The binder, an antibody Fv, covered a mostly helical surface, with an adjoining loop and strand segments, on a subunit of the Komagataella transport protein particle (TRAPP) complex. Every structure and binding outcome described here was computed rather than measured.

Target sequence: MSLYLALIGTRDNPLYEMEIKMDPIRDFCPFIVHSALDIIEDLQWKTNQLYFKNIDNYDNYSISGYVTPGNIKFMILYQNLRSDEAIRQFFGELNDLYVKTLLSPFYTINEAIRSKAFDQKVRMLSRKYFNL

Starting design: VH: EVQLQQSGAELVRAGSSVKMSCKASGYTITDYAMNWVKQRPGQGLEWIGYIDTRIGLIKYNEKFKGKTTLTVDKSSSTAYMQLRSLTSEDSAVYFCARSLAPRLMRLIAYWGQGTTLTVSS VL: DIQMTQTTSSLSASLGDRVTISCRASQDVYKALNWYQQKPDGTVSLLIYYASYLHSGVPSRFSGSGSGTDYSLTISNLEQEDIATYFCQQAQSRPLTFGGGTKLEIK

Here is the predicted structure of the unmutated complex.
């Protein structure tokens, strides 16, 4: 199982990135995800849904997304994650973690999230839902 | 081998419309995004937009939204760009260019030879 | 819009030289930076994508480097066929934008 996660700001800027076992395509992951933002942008205005399952594929990898009310995109490029429900729940908890970051008086909205504690919590969520 | 053969030079009157073609060979046209790029002397290169019929997606540079229409005809393997309400500022060379890979719409890779448009007053 | 700047508009060098062409972005482009060659006949080709990856069929004397806002294209062992204009282009955010170009001539 492999995973590339990105939190993307309102100007297509990366706020946070994490990858697990993406070696074959690691250097391409940001490019793949940023192209898929064009798909999310089109879909988000057609529905009130926040979660977008399997919006595109790259080789044997799938792409899913989640758009926060503040128009921040959580993008996941993944292989062999068996459960759509697990991805949806992961995004839900990731959003809770992101909202707590927004409440900090020291975080400037739409800037990189450099917190080591945030990174550790995101990695714990990936273990919880995907055994990664 | 990927090849993009663009239609010939155009001389048109201001205020009219023009539709340029880009015939694709060596791949299935609907599997890749087709970008369009404008080149004016002294103004460099400008990205116009792309069309990706695989997922039904068209993205325009806001500067060209309303000026341009991008389409693809699968049966003839041809992409088209229509420009309307032409002015002298539309005089340029226009390129079609295919993305490097099916999902990398923003990564422009294989270019056609260009179509020269001259707009007369 | 992200502005791409190539401050050197033209450049002269001898066969066999090493040439470096610079490109600066108005903000971080996170290595989403491509290099294109336009030959005198108008033909455009991709050389380098994602700052440093050589496109298939491009000679190994071409290389790309950089991060953040500052990028460069290096041509080692310059050859006659390298007479062209070189453009950088960012793909980080729409609209995709190009540098003004650097024309390379051989003495």

HC and LC denote the binder's heavy and light chains, each numbered sequentially rather than by an antibody scheme, and residues without either prefix belong to the target. Each variant was built on and compared with the template, the best design at that point.

The first variant carried HC Met105Arg in CDR-H3, where the methionine lay against Ser35 and Ile39 and hydrogen-bonded to Ser35 through its backbone. The takeaway was that predicted binding improved, and this variant became the template. The arginine kept the backbone bond, added a side-chain bond to Ser35 and formed a salt bridge with Asp56. A long, positive side chain probably suited this acidic edge of the site.

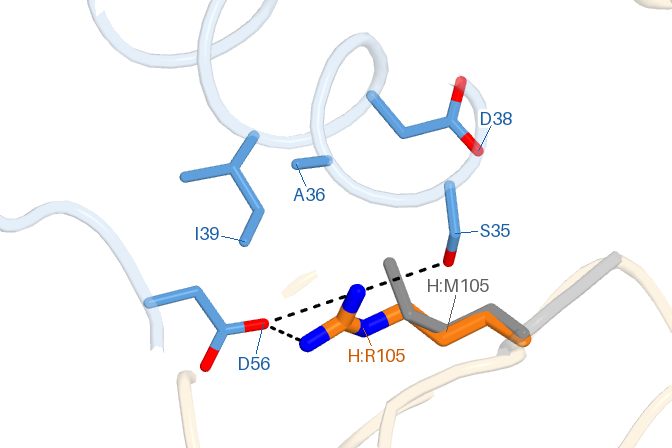
HC Met105Arg is shown near Ser35, Ile39 and Asp56, with the old side chain gray, the new one orange and target residues blue. Each close-up shows one of several predicted models, with close polar atoms joined by dashes; the text follows the consensus of the predictions, so the two can differ.

HC Leu104Asp changed the neighboring leucine, which rested against Phe31, Ile32 and Tyr58. In this binder, the edit reduced predicted binding and was discarded. The aspartate only grazed Phe31 and Ser35. A short, charged group was presumably a poor substitute for leucine on this hydrophobic patch.

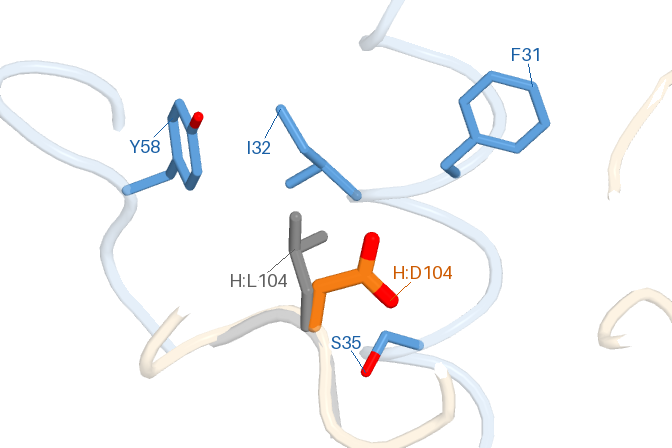
HC Leu104Asp is shown with Phe31, Ile32, Ser35 and Tyr58.

HC Arg105Pro replaced the arginine that bonded to Ser35 and paired with Asp56. The model suggested that affinity ended up lower than before, so the arginine stayed. Proline touched Ser35 but made none of those polar contacts, and HC Arg103 also lost hydrogen bonds. Having neither a charge nor a backbone NH, proline likely could not anchor the loop as well.

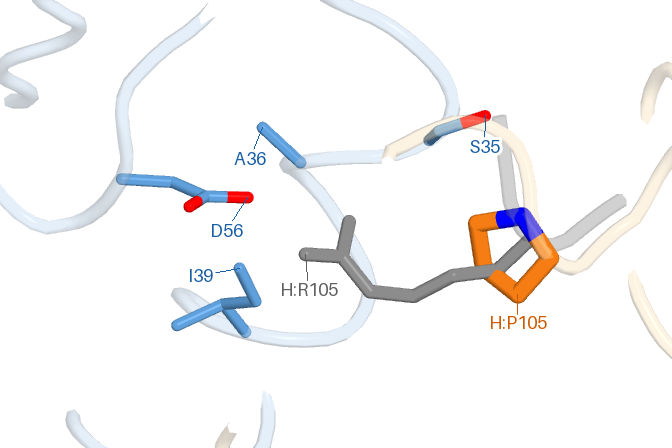
HC Arg105Pro is shown with Ser35, Ile39 and Asp56.

In CDR-L1, LC Tyr30Ser altered a tyrosine that leaned on Pro14 in the target's loop. The computed result was that binding deteriorated, and the template was kept. Serine scarcely reached Pro14, and the backbone bonds from HC Arg103 and HC Arg105 to Ser35 disappeared. Aromatic rings stack well against proline, and losing that support may have shifted the binder.

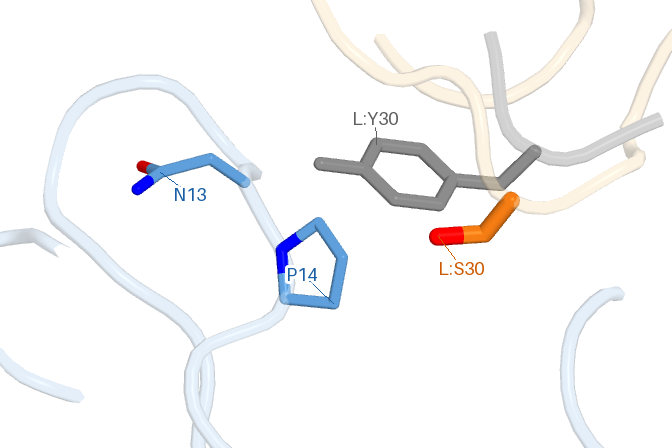
LC Tyr30Ser is shown beside Asn13 and Pro14.

HC Arg103Leu exchanged a CDR-H3 arginine that formed a salt bridge with Asp56 and hydrogen bonds with Asn57 and, through its backbone, Ser35. Here the edit boosted predicted binding and was carried forward. Leucine settled against Ile32, Asp56 and Tyr58, while HC Pro102 met Tyr58 and HC Arg54 bonded to the Asn57 backbone. With HC Arg105 already pairing with Asp56, nonpolar contact was plausibly worth more than another charge.

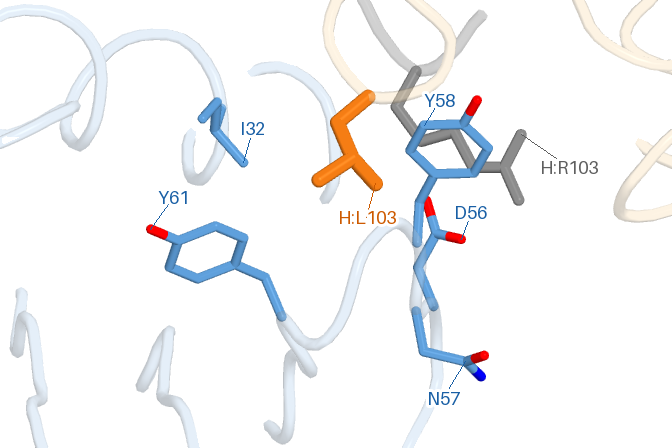
HC Arg103Leu is shown with Ile32, Asp56, Asn57 and Tyr58.

LC Ala32Phe enlarged a CDR-L1 residue that touched Phe31. Modelled affinity remained about where it was, and the edit was not adopted. The ring spread across Pro30, Phe31 and His34, but LC Tyr50 and LC Tyr53 lost contact with Phe28 as HC Leu100 and HC Leu104 gained it. These shifts may have offset one another.

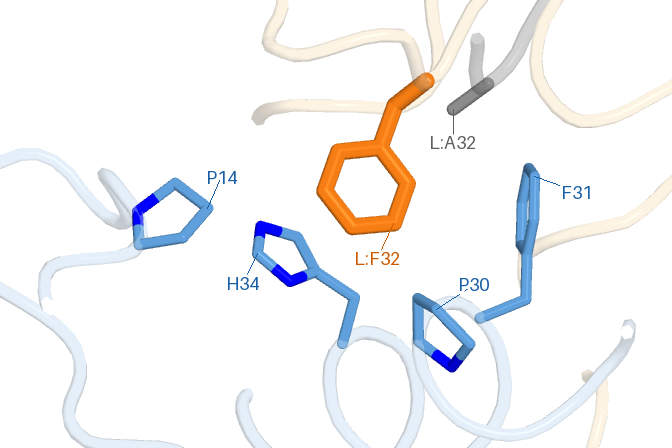
LC Ala32Phe is shown with Pro30, Phe31 and His34.

In CDR-L2, LC Tyr53Trp replaced a tyrosine that hydrogen-bonded to Asp27 and lay against Phe28. The prediction was that binding held steady, leaving the template unchanged. Tryptophan contacted both residues without the hydrogen bond, so its broader ring perhaps just compensated for the missing hydroxyl.

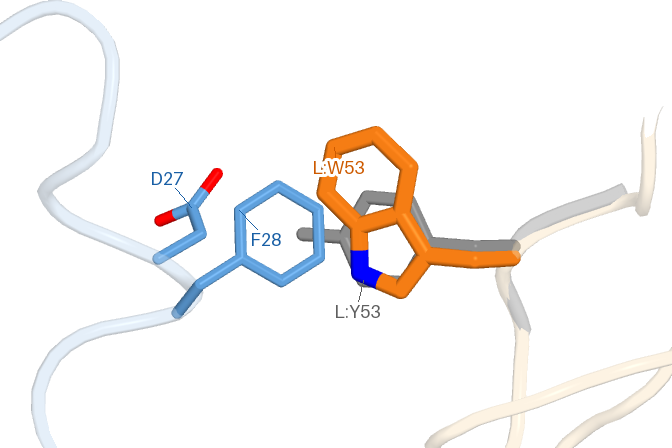
LC Tyr53Trp is shown beside Asp27 and Phe28.

HC Leu57Ile concerned a CDR-H2 leucine lying along Asp38 and Asp42. In this binder, the edit did not appreciably alter predicted binding and was set aside. Isoleucine kept Asp38 and traded Asp42 for Ile39, apparently an even exchange between similar side chains.

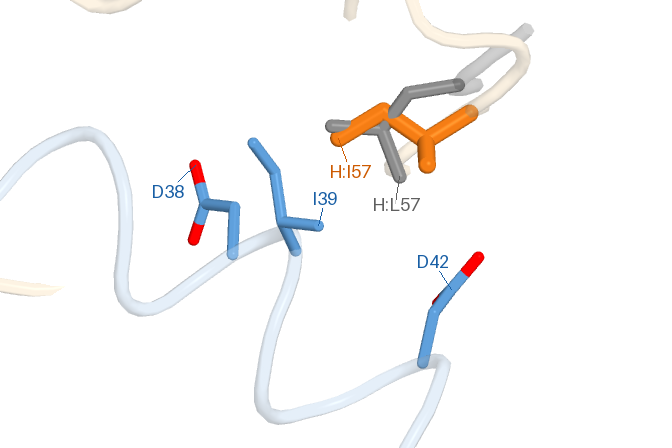
HC Leu57Ile is shown with Asp38, Ile39 and Asp42.

HC Leu57Phe put an aromatic ring in place of the same leucine beside Asp38 and Asp42. The model left affinity essentially where it was, and leucine was retained. Phenylalanine reached Asp38, Ile39 and Asp42, while HC Lys59 lost its salt bridge with Glu41. The position seemed to tolerate several hydrophobic shapes without rewarding bulk.

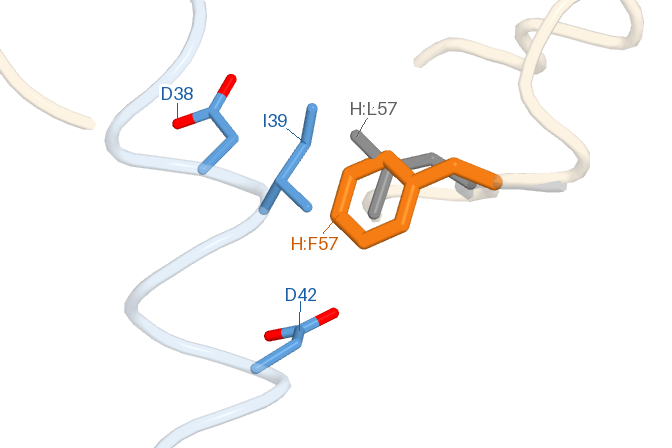
HC Leu57Phe is shown with Asp38, Ile39 and Asp42.

The next variant combined HC Leu103Ile, HC Arg105His, LC Tyr30Glu and LC Tyr53Leu. In the template, these positions respectively contacted Ile32, Asp56 and Tyr58; Ser35 and Asp56; Pro14; and Asp27 and Phe28. Taken together, predicted binding deteriorated sharply, and the set was rejected. HC Ile103 lost Ile32, and HC His105 bonded to Ser35 and Asp38 but gave up the Asp56 salt bridge. LC Glu30 touched Pro14 and Pro30 but sat near the like-charged Glu17, while LC Leu53 only brushed Phe28. Poorer charge matching was a plausible cause, although no single edit could be blamed.

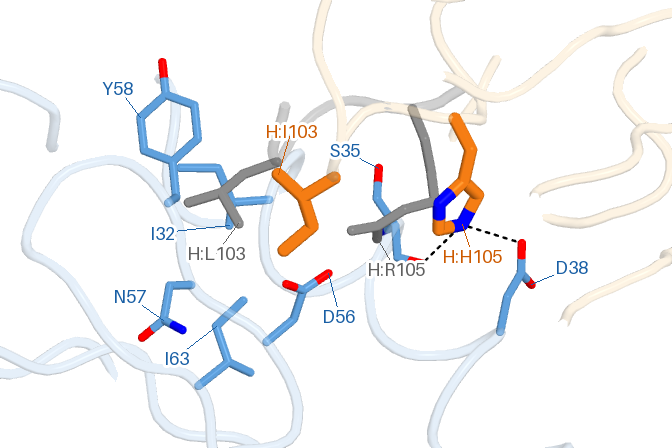
HC Leu103Ile and HC Arg105His are shown with Ile32, Ser35, Asp38, Asp56 and Tyr58.

In CDR-L3, LC Ser93Glu changed a serine at the fringe of Arg11 and Asp12. The edit made no clear difference to computed binding and was not kept. Glutamate remained equally peripheral, which probably left its charge with little influence.

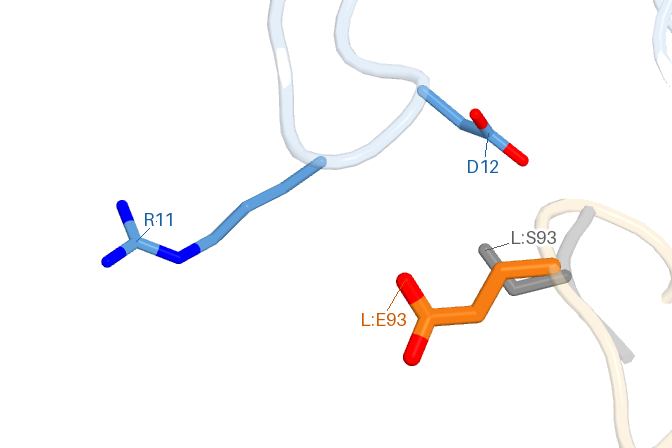
LC Ser93Glu is shown near Arg11 and Asp12.

HC Leu103Ile was then tested alone, replacing the leucine that met Ile32, Asp56 and Tyr58. The model suggested that affinity stayed about the same, so the template stood. Isoleucine preserved the Ile32 and Tyr58 contacts, suggesting that either aliphatic residue could serve. By itself, this edit therefore did not explain the earlier combination's decline.

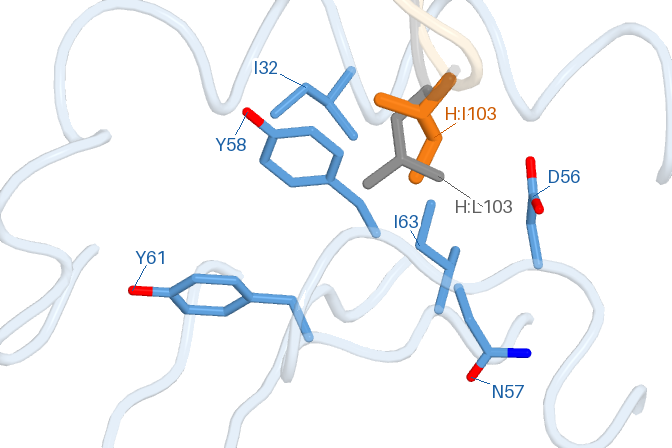
HC Leu103Ile is shown with Ile32, Asp56 and Tyr58.

Another variant joined HC Arg106Leu, LC Ala32Phe, LC Tyr53Lys and LC Ser93Arg. Beforehand, HC Arg106 bonded to the His34 backbone and paired with Asp38, LC Ala32 touched Phe31, LC Tyr53 engaged Asp27 and Phe28, and LC Ser93 skirted Arg11 and Asp12. The takeaway was that predicted binding improved, making this the new template. HC Leu106 lay against His34 and Ser35, with a backbone bond to the latter, and LC Phe32 covered Pro30, Phe31 and His34. LC Lys53 and LC Arg93 formed salt bridges with Asp27 and Asp12, respectively. Central packing and peripheral charge pairing may both have helped, but their shares were unresolved, and LC Ala32Phe alone had been neutral.

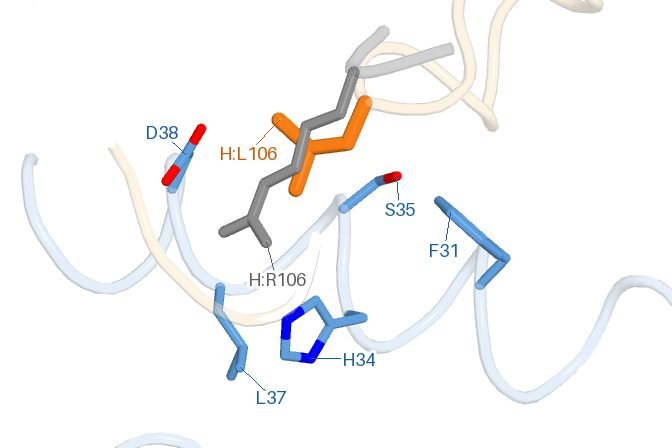
HC Arg106Leu is shown with Phe31, His34, Ser35 and Asp38.

LC Phe32Gly removed the side chain covering Pro30, Phe31 and His34. In this binder, the edit reduced predicted binding, and phenylalanine was retained. Glycine hardly met Phe31, HC Leu106 lost its His34 contact and Ser35 bond, and LC Ala91 lost its backbone bond to His34. Since alanine had matched phenylalanine in an earlier template, the cost may have reflected glycine's flexibility and lack of any side chain, or a greater need for the ring beside HC Leu106.

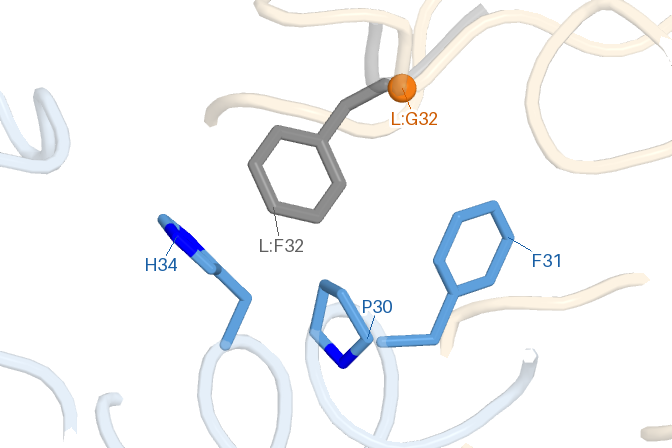
LC Phe32Gly is shown with Pro30, Phe31 and His34.

The best design overall carried HC Arg103Leu, Met105Arg and Arg106Leu together with LC Ala32Phe, Tyr53Lys and Ser93Arg. It was predicted to bind far better than the starting design, with a confidently modelled interface.

Final design: VH: EVQLQQSGAELVRAGSSVKMSCKASGYTITDYAMNWVKQRPGQGLEWIGYIDTRIGLIKYNEKFKGKTTLTVDKSSSTAYMQLRSLTSEDSAVYFCARSLAPLLRLLIAYWGQGTTLTVSS VL: DIQMTQTTSSLSASLGDRVTISCRASQDVYKFLNWYQQKPDGTVSLLIYYASKLHSGVPSRFSGSGSGTDYSLTISNLEQEDIATYFCQQAQRRPLTFGGGTKLEIK

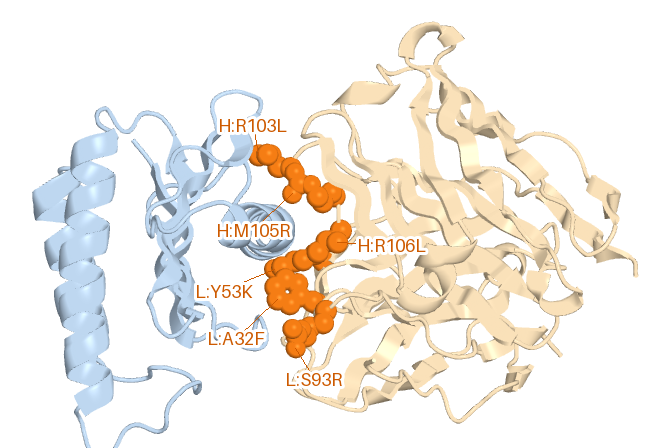
The whole final complex is shown with the target pale blue, the binder pale orange and side chains that differ from the start as orange spheres.

For this target, the predictions favored a hydrophobic center bordered by positive charges. The center called for leucine or isoleucine at HC 103 and leucine at HC 104, against Phe31, Ile32 and Tyr58, while tyrosine at LC 30 covered Pro14. Arginine at HC 105 was the preferred partner for Ser35 and Asp56. Leucine at HC 106, phenylalanine at LC 32 and basic residues at LC 53 and LC 93, facing Asp27 and Asp12, were favored as a group. HC Lys59 and LC Arg94 paired with the acidic stretch of Asp38, Glu41 and Asp42 but were never varied, whereas HC 57 accepted leucine, isoleucine or phenylalanine. The predictions argued against aspartate at HC 104, proline at HC 105, serine at LC 30 and glycine at LC 32 and, less certainly, against placing an acid near Glu17.